User: How does an antibody grip a helix studded with charged and polar side chains, along with the proline-containing loops beside it? That is the problem at this site on bacterial Immunity protein 32.

Target: MILTVELEKAEHPGVALCFDREGLDLLIAKLETLRNRPDHMHLMTPSWAGDALNEEKEGGERYEIVKSLRLVRVP

Starting antibody Fv: VH: QVQLVQSGAEVKKPGASVKVSCKGSGYTFTRGLIHWVRQAPGQRLEWIGEILPIDADTKYNQKFKGRVTLTVDISASTAYMELSSLRSEDTAVYYCARDGPDIPADIWGQGTLVTVSS VL: DVVMTQSPLSLPVTPGEPASISCRSSQSLQFSEDDNFLNWYLQKPGQSPQLLIYGASNRASGVPDRFSGSGSGTDFTLKISRVEAEDVGVYYCMQGLKYPFTFGQGTKVEIK

The two are predicted to dock like this:
């Protein structure tokens, strides 16, 4: 399973959300729970005590791993 | 048709454990939370906890934390609730319920009576 | 925990007459102007609970339009415009905003 959040090393950085089919399915399932309740969730790498995000990046040298993604449903 | 089918009634002695199963069919089992709720005789419904089957992420009612464990077997499309250190007060009907895509707890299992008696 | 309080606890009705059930929460269930995390369930005799209303006012699939929900914040109401014999059972409100999720005591609706 691949699910990563990666930050572009640039003056105006972009964020890449990288996934295979299994990572896509995980992300969809997580987002769907927020339809039925106003919550937030953290997707984290193992180094941040999580298991939803991978530690190994998919991008090249100009990208770096982001270790925590917060999904927040706002009013 | 979307269904949740639970395991049959159980009779247990105080101090034992019970494991109730909840098999889902007719939908994508990995999507949507599975809730567990119980109802003791003559009492209101009581929420026990929830599990997201795709990664087994759980939340528990703190009243049960330490005695209850929620698990899933994705390949069998089945959720489990295990309650340990049973007491007579744990005598209840135990339900599973799933969230639909936009509708919370829209499908419920038929219930499993757990009786704890000496 | 959020305490859910229903009234009345027993509601004898004549078929064809309206019925109204109140539910109050100890904390606001309002997340946004249009989002209130309050559900209504009916448990018919010998059956599992079935969802009637979610989000305070949205009817679940297959629920007759004689059922309606209203309210916001801490005060909510379920109305049945014309009670039918099949509507007997215990009605529960439930809050789904703050863990642990909690239910009201139930309102037993029966034909008098």
């Amino acid at each position: 399973m691949i699910l990563t959040v990666e930050l572009e090393k640039a003056e105006h950085p972009g964020v890449a959300l990288c996934f295979d089919r299994e990572g896509l399915d995980l992300l969809i399932a997580k987002l769907e729970t927020l339809r039925n309740r106003p919550d937030h969730m953290h997707l984290m790498t193992p180094s941040w005590a999580g298991d939803a995000l991978n530690e190994e990046k998919e991008g090249g040298e100009r990208y770096e791993i982001v270790k925590s993604l917060r999904l927040v449903r706002v009013p | 048709q979307v269904q949740l089918v639970q395991s049959g009634a159980e009779v247990k002695k105080p101090g034992a454990s019970v494991k109730v199963s909840c098999k889902g069919s007719g939908y994508t089992f990995t999507r949507g939370l599975i809730h567990w709720v119980r109802q003791a005789p003559g009492q209101r419904l009581e929420w026990i906890g929830e599990i997201l089957p795709i990664d087994a992420d759980t939340k528990y009612n703190q009243k049960f934390k330490g005695r209850v464990t929620l698990t899933v077997d994705i390949s069998a499309s089945t959720a489990y609730m295990e309650l340990s250190s049973l007491r007579s007060e744990d005598t209840a009907v135990y339900y599973c319920a799933r969230d639909g895509p936009d509708i919370p707890a829209d499908i419920w299992g038929q219930g499993t009576l757990v009786t704890v008696s000496s | 925990d959020v305490v859910m309080t229903q009234s009345p606890l027993s509601l004898p009705v004549t078929p064809g007459e309206p019925a109204s059930i109140s539910c109050r929460s100890s904390q606001s269930l309002q997340f946004s102007e249009d989002d209130n995390f309050l559900n209504w369930y009916l448990q018919k005799p010998g059956q599992s609970p079935q969802l009637l209303i979610y989000g305070a006012s949205n009817r679940a699939s297959g629920v007759p339009d004689r059922f309606s929900g209203s309210g916001s914040g801490t005060d909510f109401t379920l109305k049945i415009s014309r009670v039918e014999a099949e509507d007997v059972g215990v009605y529960y409100c439930m809050q789904g905003l703050k863990y642990p999720f909690t239910f009201g005591q139930g309102t037993k609706v029966e034909i008098k």

Expert: Polar groups give up water when buried, so they need partners as well as a close fit. All structures and outcomes here are model predictions, untested by experiment. Binder residues are marked VH or VL, and numbering runs sequentially along each chain.

User: With the start as the parent sequence, what does VH Asp57Trp/Pro101Trp/Asp102Gly do?

Expert: It is predicted to be harmful. In the parent, VH Asp57 and Asp102 form salt bridges with target Lys30 and Arg35, respectively, while VH Pro101 grazes the helix. Both acids disappear, but the mutant cannot be placed reliably, and no single substitution can be blamed.

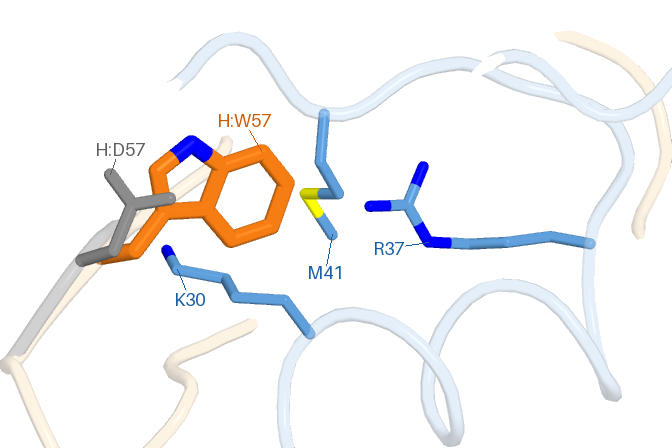
VH Asp57Trp near target Lys30, Arg37 and Met41, with the old side chain gray, the new orange and the target residues blue. Throughout, dashed lines are the polar contacts of just the one model drawn; the discussion ignores those that don't recur across predictions.

User: What about VH Asp55Trp/Lys59Tyr/Pro104Gln?

Expert: This mutant is also predicted to be harmful. It removes a possible repulsion between VH Lys59 and target Arg37, but also replaces VH Asp55, which pairs with target Lys30, and VH Pro104, which rests against target Asn36. Its new contacts are uncertain.

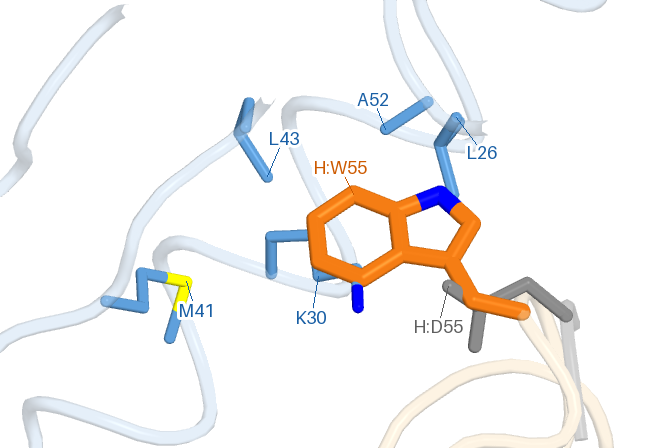
VH Asp55Trp overlaid on the parent pose, with target Leu26 and Lys30.

User: And VH Arg31Ser with VL Phe37Leu/Tyr99Phe?

Expert: The predicted effect is harmful, with no dependable binding geometry. Serine cannot reproduce the salt bridge to target Glu32, phenylalanine lacks tyrosine's hydroxyl for bonding to target Arg37, and leucine offers less surface to target Asn36, Arg37 and Pro38. Any of these could matter.

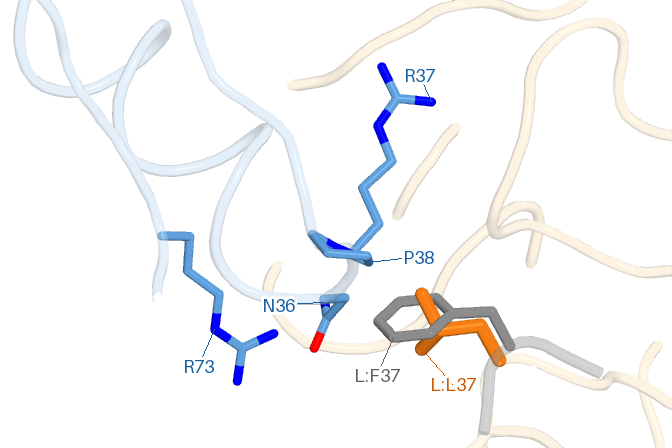
VL Phe37Leu with target Asn36, Arg37, Pro38 and Arg73.

User: How does VH Leu52Trp fare?

Expert: It is predicted to be harmful. The leucine nestles against target Ala29, Lys30 and Thr33. Tryptophan may be too bulky there, though the mutant's structure is too uncertain to confirm that.

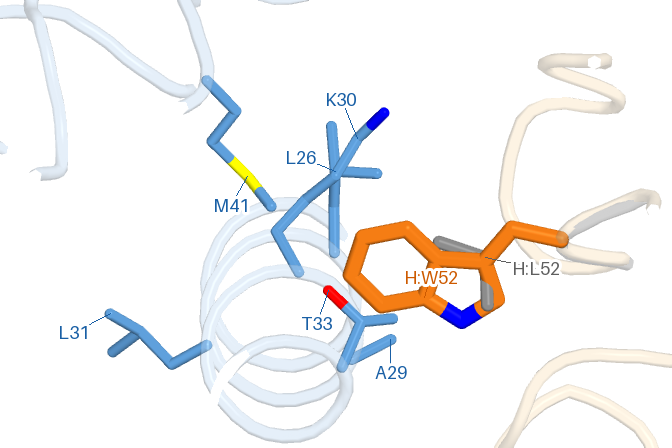
VH Leu52Trp overlaid on the parent pose, with target Ala29, Lys30 and Thr33.

User: What happens with VH Asp102Phe and VL Phe31Leu/Phe37Leu?

Expert: Together they are predicted to be harmful. The acid facing target Arg35 goes, as do the rings around target Pro38, of which VL Phe31 also covers target Arg73 through Pro75. Flat rings often suit proline, but without a reliable pose that explanation is tentative.

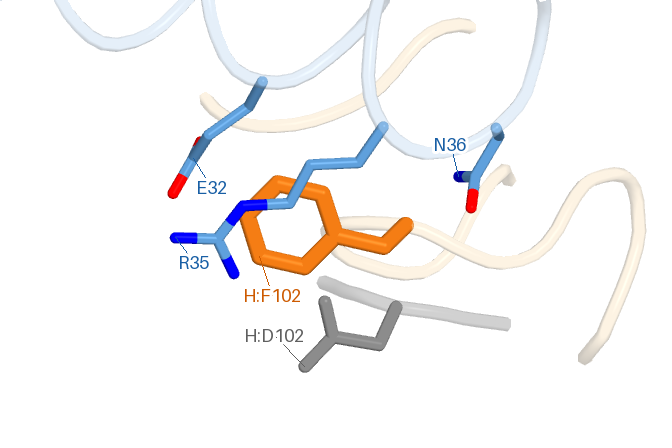
VH Asp102Phe overlaid on the parent pose, with target Glu32, Arg35 and Asn36.

User: And VH Arg31Leu alone?

Expert: Harmful, the prediction says. Leucine cannot form arginine's salt bridge to target Glu32, and no trustworthy pose emerges. Arginine's charge, its reach or both may count.

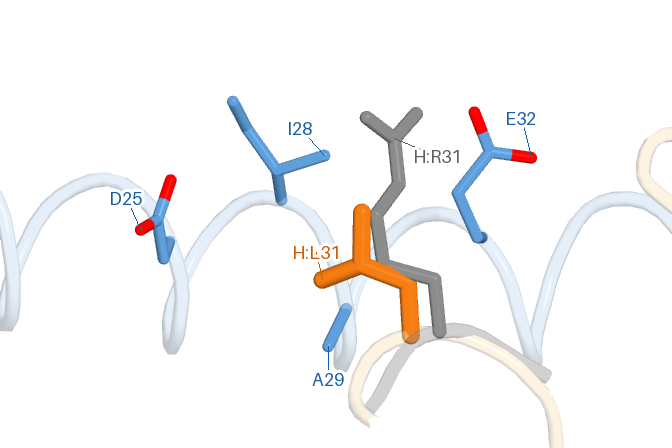
VH Arg31Leu with target Asp25, Ile28, Ala29 and Glu32.

User: What about VH Asp99Tyr/Ile103Ala with VL Asp35Asn?

Expert: That combination is predicted to be harmful. The parent's VH Asp99 and Ile103 only brush target Asn36, while VL Asp35 pairs with target Arg73. Losing charge or adding bulk could be responsible, but the mutant's placement is unresolved.

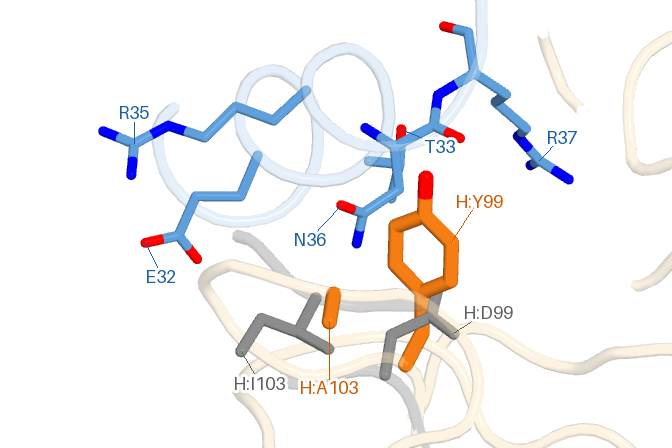
VH Asp99Tyr/Ile103Ala overlaid on the parent pose, with target Arg35, Asn36 and Arg37.

User: And VH Arg31Ala/Asp99Thr/Gly100Asn?

Expert: Again the predicted effect is harmful. Target Glu32 loses its arginine partner, and a side chain appears where VH Gly100 hydrogen-bonds through its backbone to target Asn36. The new geometry is uncertain, and the effects cannot be separated.

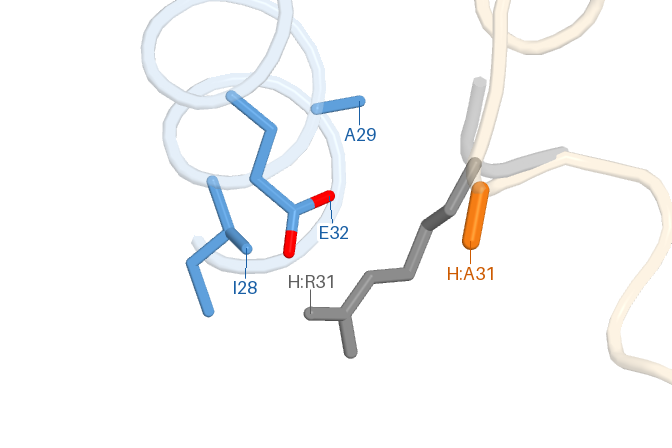
VH Arg31Ala overlaid on the parent pose, with target Ile28, Ala29 and Glu32.

User: What does VH Ile103Ser do?

Expert: It is predicted to be harmless, with no real gain, so the start remains the parent sequence. Serine, like isoleucine, only skims target Asn36. VL Tyr99 gains packing against target Arg37, while the salt bridge from VH Asp102 to target Arg35 drops out.

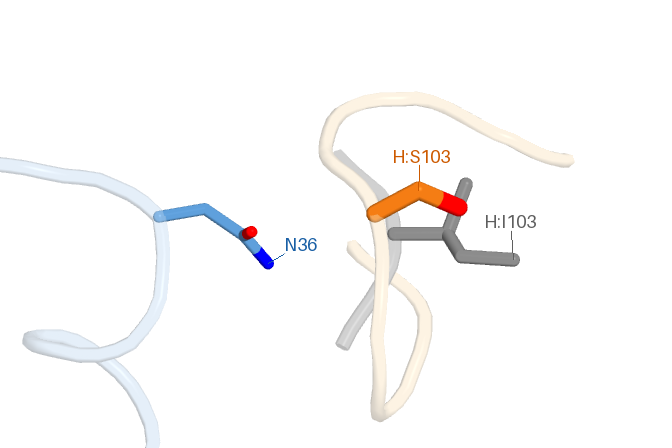
VH Ile103Ser with target Asn36.

User: And VH Ile103Tyr with VL Ser32Arg/Leu97Ile?

Expert: The three together are predicted to be harmful. In the parent, VL Ser32 lies against target Pro75 and VL Leu97 against target Pro38. A long arginine or a differently branched isoleucine might fit those prolines poorly, or tyrosine might crowd target Asn36, but the pose is too uncertain to tell.

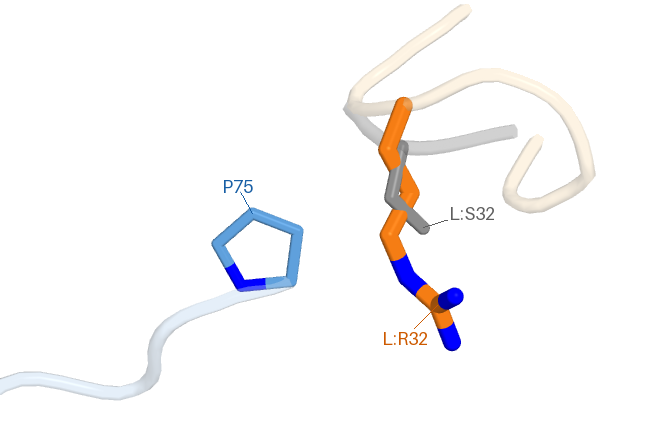
VL Ser32Arg with target Pro75.

User: How about VH Pro101Asp?

Expert: This substitution is predicted to be harmful. Proline's faint contact with target Arg35 and Asn36 does not explain why, and the mutant has no settled placement. The ring may help shape the CDR-H3 loop.

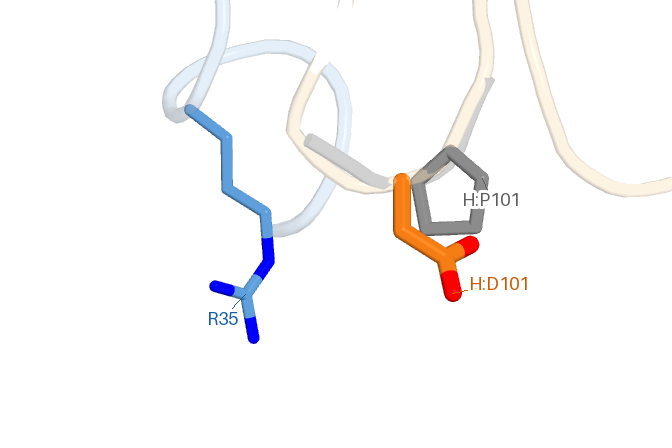
VH Pro101Asp with target Arg35.

User: And VH Asp102Gly alone?

Expert: It is predicted to be helpful, and this mutant becomes the parent sequence. The salt bridge to target Arg35 goes, but the backbones of VH Gly102 and Ile103 now both hydrogen-bond to target Asn36. Glycine's flexibility probably lets CDR-H3 settle around that amide. VH Leu52 loses contact with target Thr33, and VL Phe37 with target Asn36. The earlier mutant containing this glycine presumably suffers from one or both of its tryptophans.

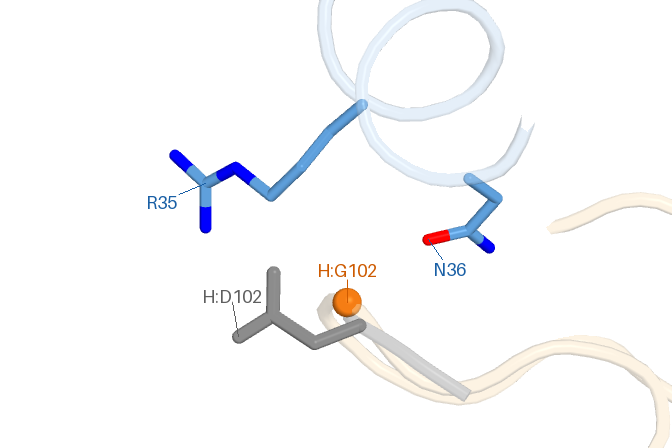
VH Asp102Gly with target Arg35 and Asn36.

User: What does VH Gly32Phe do?

Expert: The predicted effect is helpful, so it joins VH Asp102Gly in the parent sequence. Glycine at this CDR-H1 position makes no lasting contact, whereas the ring lies against target Glu32. Neighbouring VH Arg31 trades its salt bridge with that glutamate for packing against it. Covering more of the helix seems to outweigh the lost charge pair.

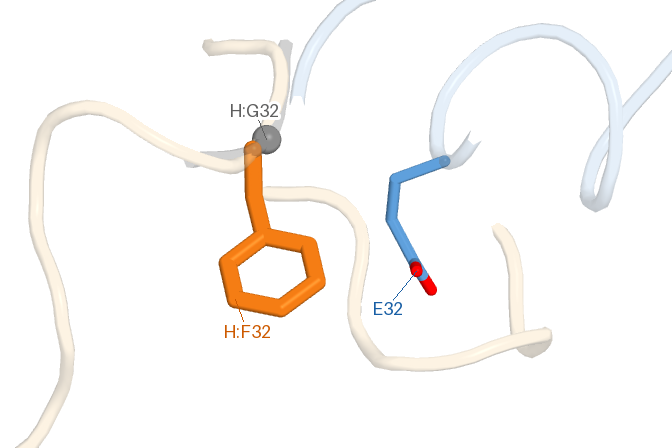
VH Gly32Phe with target Glu32.

User: What about VH Gly100Ala with VL Asp35Glu/Tyr99Leu?

Expert: This mutant is predicted to be helpful by a large margin, and all three substitutions enter the parent sequence. Alanine keeps the backbone hydrogen bond to target Asn36, and glutamate keeps the salt bridge to target Arg73. Leucine gives up tyrosine's hydrogen bond to target Arg37 but still rests against it, while VL Phe37 loses touch with that arginine. VH Leu52 regains target Thr33, and VH Pro104 closes onto target Asn36. A steadier loop, a longer acid or a snugger fit could each contribute, but none can be credited alone.

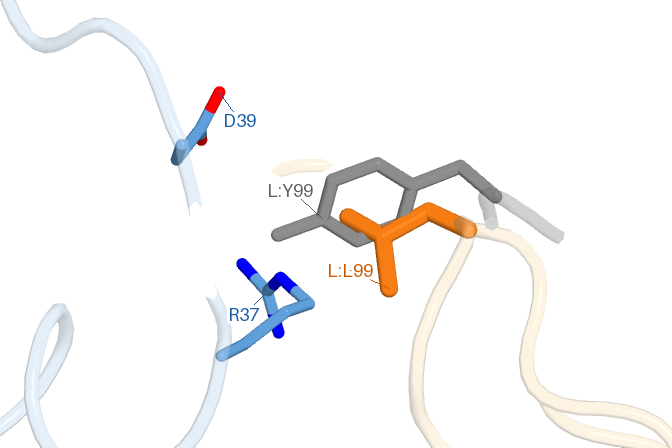
VL Tyr99Leu with target Arg37 and Asp39.

User: How does VH Ala100Ser fare?

Expert: It is predicted to be harmful, so alanine stays. The backbone hydrogen bond to target Asn36 persists, and the contacts do not explain the result. The added hydroxyl may lack a partner.

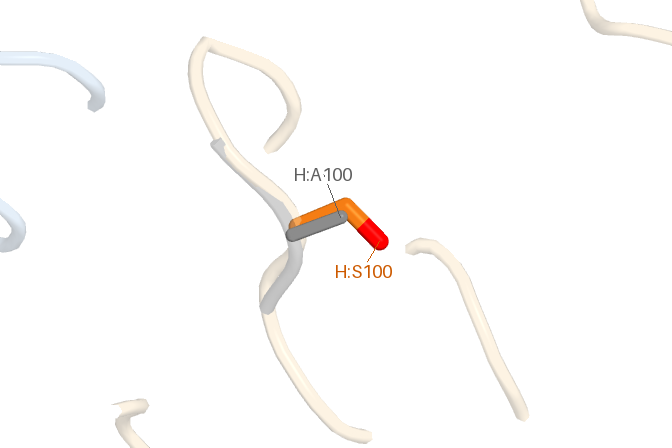
Close-up of VH Ala100Ser, with no target residue near enough to be drawn.

User: Which design comes out best overall?

Expert: The one carrying VH Gly32Phe/Gly100Ala/Asp102Gly and VL Asp35Glu/Tyr99Leu. It is predicted to be far better than the start, and its interface is modelled with confidence.

Final antibody Fv: VH: QVQLVQSGAEVKKPGASVKVSCKGSGYTFTRFLIHWVRQAPGQRLEWIGEILPIDADTKYNQKFKGRVTLTVDISASTAYMELSSLRSEDTAVYYCARDAPGIPADIWGQGTLVTVSS VL: DVVMTQSPLSLPVTPGEPASISCRSSQSLQFSEDENFLNWYLQKPGQSPQLLIYGASNRASGVPDRFSGSGSGTDFTLKISRVEAEDVGVYYCMQGLKLPFTFGQGTKVEIK

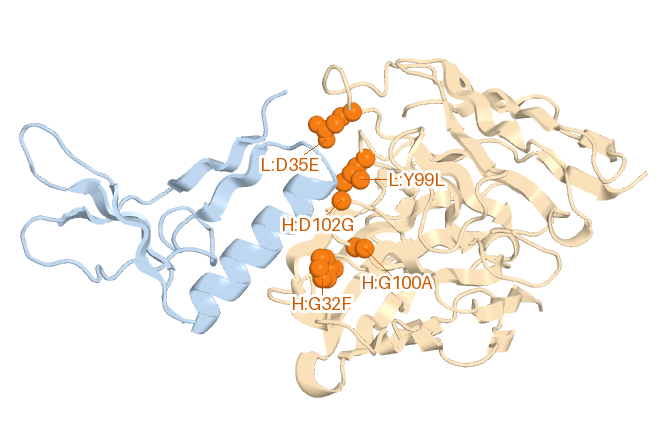
The whole final complex, with the target pale blue, the binder pale orange and the side chains that differ from the start as orange spheres.

User: So what does this target want from a binder?

Expert: The predictions favor a CDR-H3 that surrounds target Asn36 with hydrogen bonds, from VH Asp99 and the backbones of VH Ala100, Gly102 and Ile103, with VH Pro104 alongside. Along the helix, they favor nonpolar packing from VH Phe32, Leu33, Leu52 and Ile54, the long VH Arg31 against target Ile28 and Glu32, and the acids VH Asp55 and Asp57 at target Lys30.

In the target's loops, Arg37 pairs with VH Glu50 and is flanked by the nonpolar VL Leu99 and Phe101. VL Phe31, Phe37 and Leu97 enclose target Pro38, VL Phe31 and Ser32 meet target Pro75, and VL Glu35 supplies an acid for target Arg73. Many of these positions are never varied alone, so their roles rest on modelled contacts.

The predictions disfavor tryptophan in place of VH Leu52, leucine for VH Arg31, aspartate for VH Pro101 and serine for VH Ala100. Nor do they favor keeping every salt bridge: those to target Arg35 and Glu32 can give way to backbone hydrogen bonds and closer packing.